The binder, a nanobody, covers a mostly helical surface of a nuclear transport factor 2 family protein from Phenylobacterium sp. Leucine, alanine and tryptophan side chains give this surface a hydrophobic character, with charged residues and loops alongside.

Target sequence: MPSQDDTRLTLERYAAAWLKGDLPTLSALYADDIVFTYLGQHGLAGRHEGKPRALAALAEFTRRTGRRLKAVTDVMAGPNLGALVVREAMGPDAVEVTRVLVYTVRGGLMRTCTIYDEDPALIDRLVGDKPL

Starting nanobody: QVQLQESGGGLVQPGGSLRLSCAASGSISNIMYTGWYRQAPGKQREQVATILFDGSTIYADSVKGRFTISRDNAKNTVYLQMNSLKPEDTAVYYCNALLLLRGSGAEESWGQGTQVTVSS

Here is the predicted structure of the unmutated complex.
């Protein structure tokens, strides 16, 4: 049974690990059956089901966009959903954008993640059309 | 900060096998994945097989069932076992790693390549 406190703690752990580049902890917080969804009109857009595909999609997104986390500006936990609001630098020009990552959490593990981008056109250009 | 050294390439007859090795040195705890790409003369470099730090694997359709990627953590080495080789597998095979940097950026590292030739 997820709780608001459980969701908040899990997201706080994820945010801290993300800021440090602590890959083992980031991966350990994903459920084996996580569904990771990119929105937009690029080759990585859509649903990536299961932890191996989700990690591969995250790695490839990072490679293509050159994204770097600048700040986690808010951690939100509601009755059903949680969210991270972040600032990231994108591409060779280090354009800073806001991203909102919306999660469901159960048993201290992330079950779904959907990513909302402030500037989807920038993301589409950086990722390109090549699928995973 | 990661250096990659490939070995194990060579000449083999169709239907034969080879095992490629990719030894990693440096800051290996931040590797998101290690994998193999190949490039045949006149063609684009293409992904072959990838192993993520958690052991998950991904294969190109053209090699599924014939190639197996694996990792020996004690030796910091990733292997590509290539069975049932075909002339179309002839290429230079490159080891590649993607490293997670502080702030969740990434850096690629590439080996120098090892030639695999499949010919009768």

All structures here are computed, and each judgement about binding comes from assessing those models, not from measurement. Residues are numbered sequentially along each chain, without an antibody numbering scheme. Each mutant carries replacements in the binder and is compared with its parent, the best design so far.

## Mutant 1: D54T

D54T gives a predicted loss. Asp54 in CDR2 only grazes target Ser27, Lys51 and Leu55. The mutant cannot be placed reliably on the target, so contacts do not explain the result, and Asp54 stays.

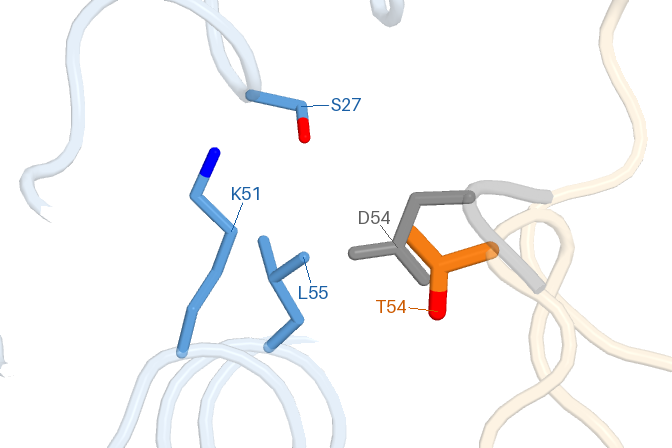
D54T beside target Ser27, Lys51 and Leu55, with the old side chain gray, the new one orange and target residues blue. Throughout, dashed lines are the polar contacts of just the one model drawn; only those that persist from model to model count as bonds in the text.

## Mutant 2: L100F+S104T

L100F+S104T leaves predicted binding about level. In CDR3, Phe100 keeps the leucine's contacts with target Gly21 and Leu23 and adds Leu26. Thr104 still lies against target Trp18 but trades the serine's hydrogen bonds to it for packing on Leu69 and a bond to that residue's backbone. These changes may offset each other, and neither replacement is kept.

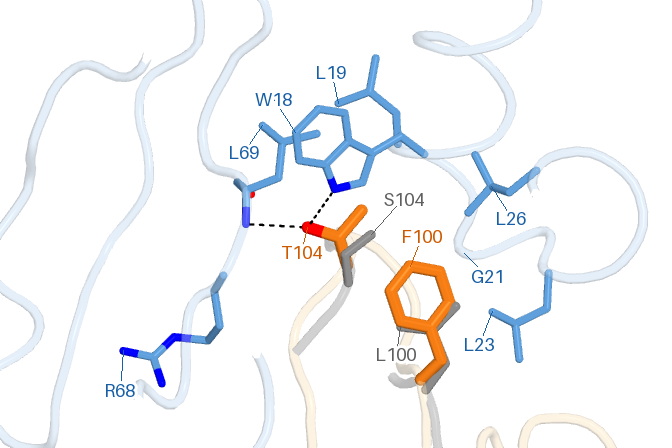
L100F+S104T with target Trp18, Gly21, Leu23, Leu26 and Leu69.

## Mutant 3: I58F

I58F is predicted to be tolerated, without benefit. Ile58 in CDR2 scarcely reaches target Ala56, whereas the phenyl ring rests against Pro52, Arg53 and Ala56. The contacts do not show why this wider coverage brings no gain, and the parent stands.

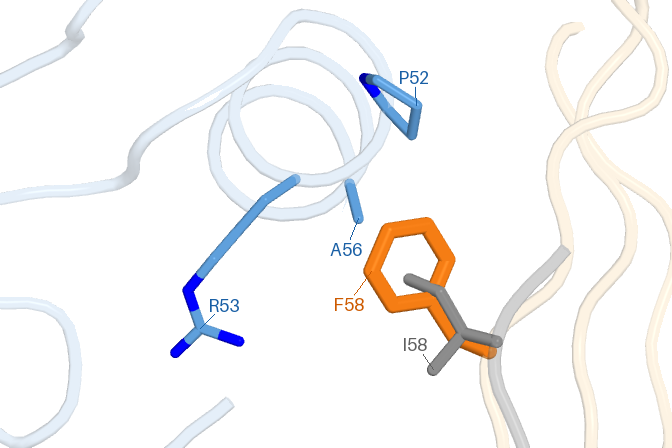
I58F with target Pro52, Arg53 and Ala56.

## Mutant 4: M32W+S104G

M32W+S104G produces a large predicted gain. Met32 in CDR1 contacts target Leu23 and Ala59, and Trp32 extends this to Trp18, Leu58 and Thr62. Gly104 gives up the serine's contacts with target Trp18 and forms a backbone hydrogen bond to Arg67. Binder Phe53 also shifts from target Pro24 to Leu55.

The broad indole ring probably fills the hydrophobic patch better than methionine, while glycine may let CDR3 settle more easily. Their contributions cannot be separated, and both enter the new parent.

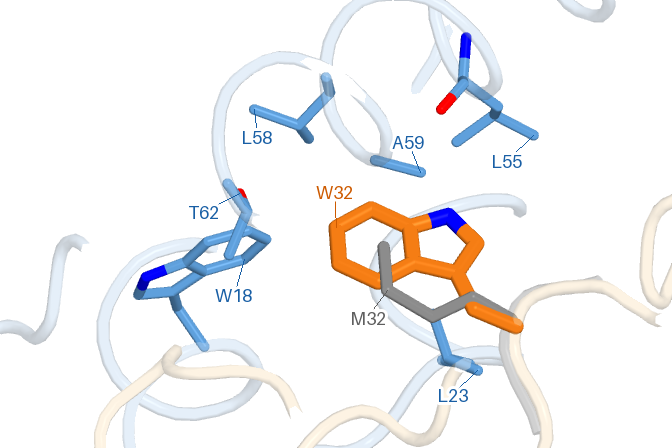
M32W among target Trp18, Leu23, Leu55, Leu58, Ala59 and Thr62.

## Mutant 5: D54T

On this parent, D54T is predicted to be neutral. Aspartate brushes target Lys51 and Leu55, and threonine sits just as loosely by Ser27 and Leu55. The replacement is not kept, but the contrast with mutant 1 suggests that its effect depends on the rest of the interface.

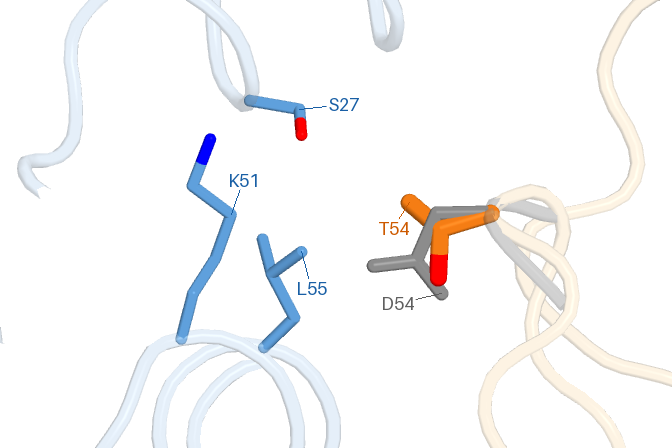
D54T near target Ser27, Lys51 and Leu55.

## Mutant 6: Y33N+D54N+L100I

Predicted binding is little changed by Y33N+D54N+L100I. Asn33 loses the tyrosine's packing on target Ala59, Asn54 remains peripheral, and Ile100 preserves contact with target Gly21 and Leu23. Hydrogen bonds appear from binder Tyr37 and Asn96 to target Arg63, and from the binder's Gly103 backbone to target Trp18. They may compensate for binder Trp32 leaving Trp18 and binder Asn30 losing its bond to the target's Gly21 backbone. The parent is retained.

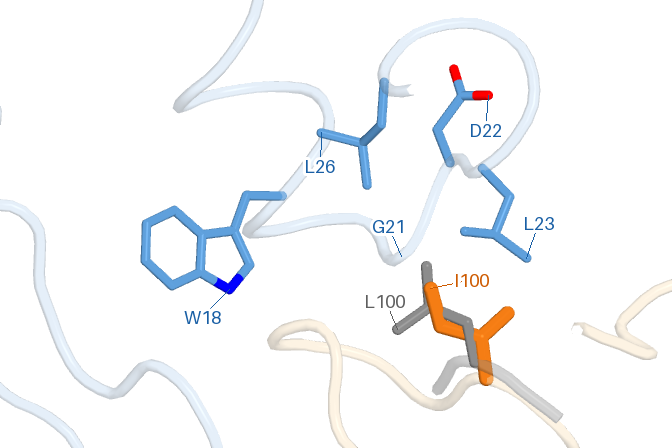
L100I with target Trp18, Gly21, Leu23 and Leu26.

## Mutant 7: W32F+G103Y+A106Q

W32F+G103Y+A106Q is a far poorer predicted binder and is dropped. In the parent, Trp32 spans the hydrophobic patch, Gly103 bonds backbone to backbone with target Leu19 and Leu69, and Ala106 lightly touches target Thr62. A smaller ring at 32 or bulk at 103 could disrupt this arrangement, but no dependable model of the bound mutant emerges to identify the cause.

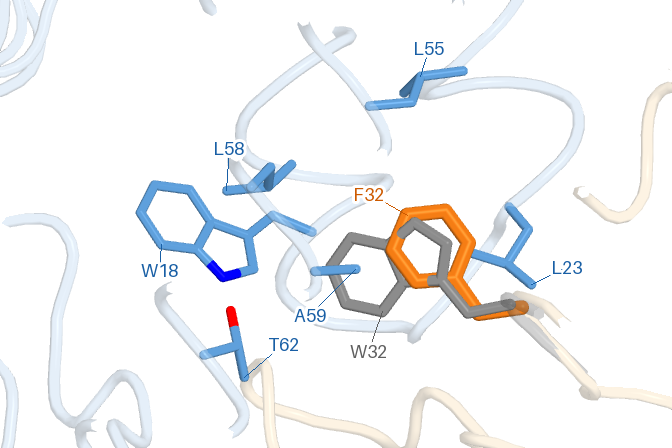
W32F with target Trp18, Leu23, Leu58, Ala59 and Thr62.

## Mutant 8: Y33R+F53L+G104L

A large predicted loss follows Y33R+F53L+G104L. Arg33 exchanges packing on target Ala59 for a salt bridge with Glu60, but also approaches the like-charged Arg63. Leu53 keeps target Leu23 and gains Pro24 while losing Ser27 and Leu55. Leu104 lies against target Trp18, Leu26 and Arg67 without the glycine's hydrogen bond. Binder Gly103 gains backbone bonds to Trp18, which binder Trp32 no longer contacts. Repulsion and crowding may outweigh the additions, and the parent stays.

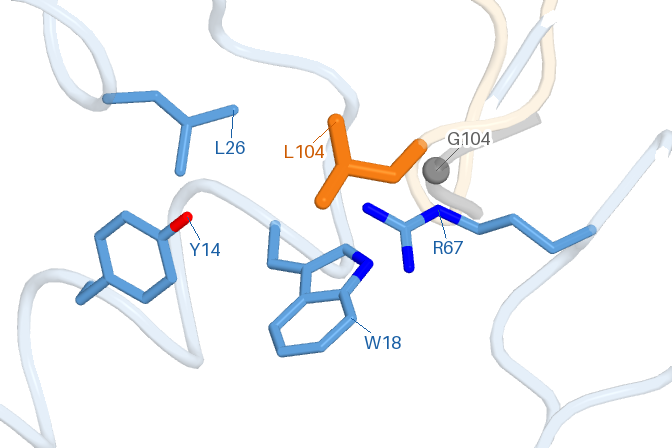
G104L with target Tyr14, Trp18, Leu26 and Arg67.

## Mutant 9: G105M+E108R

G105M+E108R is predicted to be severely damaging. Met105 adds packing on target Arg68, and contact with target Thr62 passes from binder Trp32 to Ala106. Arg108 pairs with target Glu60 but puts a positive charge beside Arg63, formerly the salt-bridge partner of binder Glu108. This charge reversal is a plausible cause, though it is not tested alone. Neither replacement is kept.

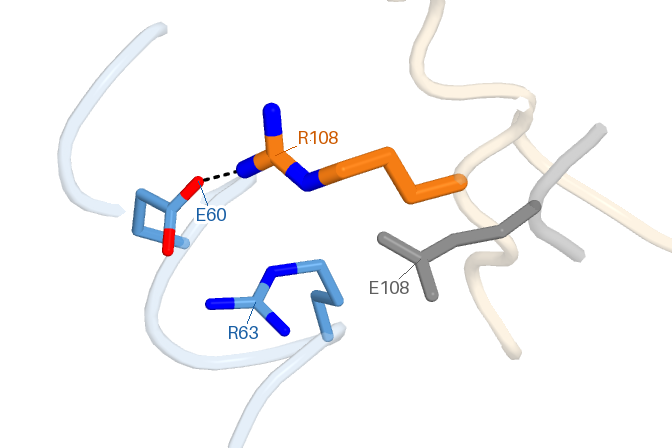
E108R with target Glu60 and Arg63.

## Mutant 10: L98F+L100I

L98F+L100I makes a much poorer predicted binder. Phe98 contacts target Ala59 and Arg63, as leucine does, while Ile100 keeps target Leu23 but loses Gly21. Binder Asp54 gains a hydrogen bond to target Ser27, yet binder Asn30 loses its bond to Gly21, and Trp32 parts from target Trp18 and Thr62. Since L100I is tolerated in mutant 6, the larger ring at 98 may be displacing Trp32. The parent is unchanged.

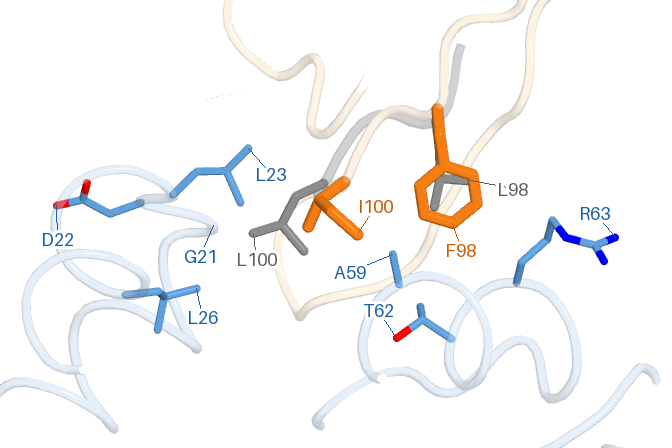
L98F+L100I with target Gly21, Leu23, Ala59, Thr62 and Arg63.

## Mutant 11: D54T+R102P+G105R

D54T+R102P+G105R is predicted to be advantageous. Thr54 remains marginal, and Pro102, like the arginine before it, only skims target Leu19, Lys20 and Gly21. Arg105 packs against target Arg68 despite their like charges, and binder Ala106 settles on target Thr62, although binder Asn30 loses its bond to Gly21. Added packing and a proline-stiffened CDR3 may both contribute. All three replacements are carried forward.

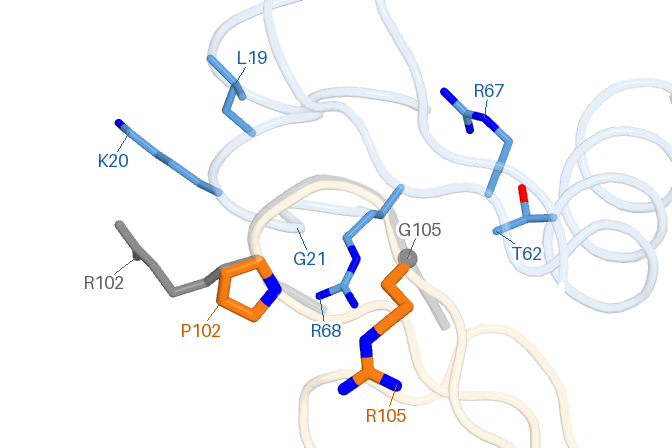
R102P+G105R with target Leu19, Lys20, Gly21, Thr62 and Arg68.

## Mutant 12: I58W+P102R

I58W+P102R brings no clear predicted change. Trp58 finds no stable partner, and Arg102 stays loosely beside target Leu19, Lys20 and Gly21, while binder Tyr33 gains a hydrogen bond to target Arg63. Proline at 102 therefore seems dispensable, but the parent remains in place.

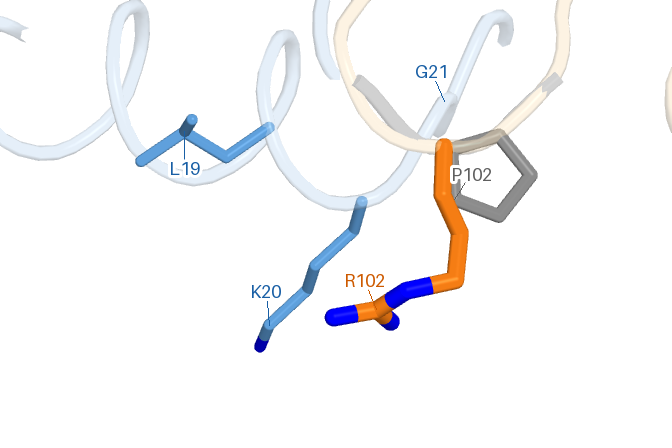
P102R beside target Leu19, Lys20 and Gly21.

## Mutant 13: I58R+L100P

With I58R+L100P comes a predicted loss. Arg58 packs on target Leu132 and bonds to its backbone, but lies near the target's positive Arg53. Pro100 retains target Gly21 and Leu23. Although binder Tyr33 gains a bond to target Arg63, binder Trp32 loses Trp18 and Thr62, and binder Ser56 loses Pro52. Repulsion or a proline-distorted loop could be responsible, and both replacements are discarded.

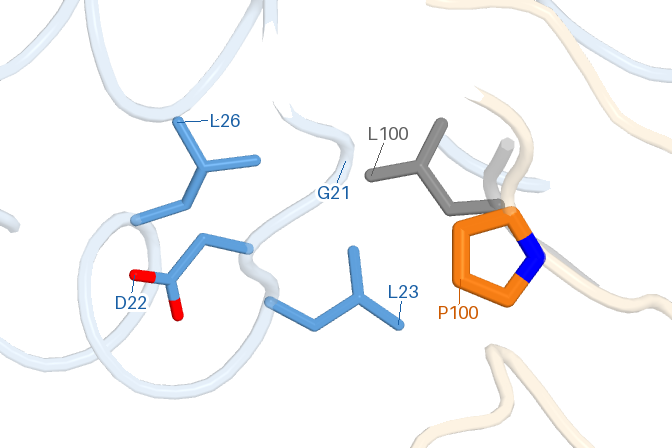
L100P with target Gly21, Asp22, Leu23 and Leu26.

## Mutant 14: I58F

I58F now yields a better predicted binder and is kept. As in mutant 3, a glancing contact with target Ala56 becomes packing on Pro52, Arg53 and Ala56. These contacts alone do not explain the different outcome, although the ring may help more once CDR1 and CDR3 are better seated.

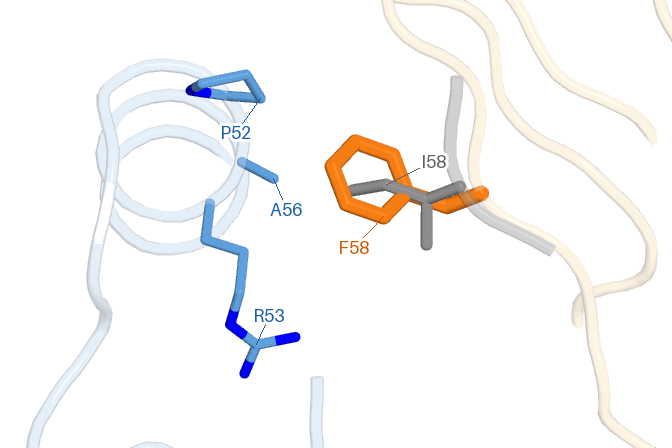
I58F beside target Pro52, Arg53 and Ala56.

## Mutant 15: W32F+F53S+P102G

W32F+F53S+P102G is predicted to be damaging and is not adopted. Phe32 keeps only target Ala59 and Thr62, losing Trp18, Leu23, Leu58 and the tryptophan's hydrogen bond to the Leu55 backbone. Ser53 gives up target Leu23, Ser27 and Leu55, and Gly102 makes no lasting contact. The nanobody also binds in a different pose, plausibly because so much aromatic surface is removed.

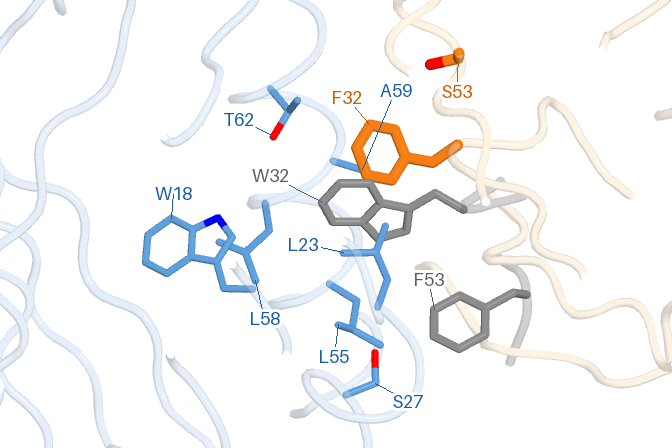
W32F+F53S with target Trp18, Leu23, Ser27, Leu55, Ala59 and Thr62.

## The final design

The best design overall is mutant 14, which carries M32W+D54T+I58F+R102P+S104G+G105R. It is a far better predicted binder than the start, with a confidently modelled interface.

Final nanobody: QVQLQESGGGLVQPGGSLRLSCAASGSISNIWYTGWYRQAPGKQREQVATILFTGSTFYADSVKGRFTISRDNAKNTVYLQMNSLKPEDTAVYYCNALLLLPGGRAEESWGQGTQVTVSS

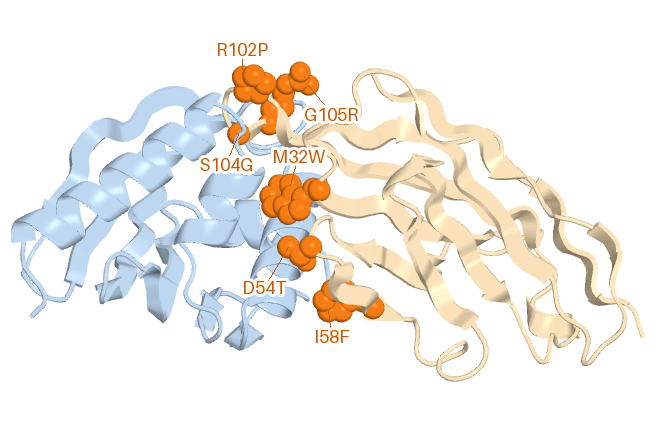
The final complex, with the target pale blue, the binder pale orange and side chains that differ from the start as orange spheres.

The predictions favor an aromatic core. Binder Trp32 covers target Trp18, Leu23, Leu58, Ala59 and Thr62, supported by Phe53 on target Leu23 and Leu55 and by Phe58 on target Pro52, Arg53 and Ala56. Leucines suit binder positions 98 and 100, although 100 accepts other hydrophobic residues in some combinations. Glycines at binder positions 103 and 104 allow backbone hydrogen bonds with target Trp18, Leu19 and Leu69, while Arg105 adds packing on target Arg68. Target Arg63 is best matched by an acidic residue at 108, with binder Tyr33 hydrogen bonding nearby. Binder positions 54 and 102 are peripheral and appear more permissive once the core is in place.

The predictions disfavor combinations that shrink the rings at 32 or 53, add bulk at 98, 103 or 104, or place positive charge beside target Arg53 or Arg63. These warnings all come from mutants with several replacements, so the individual causes remain inferences.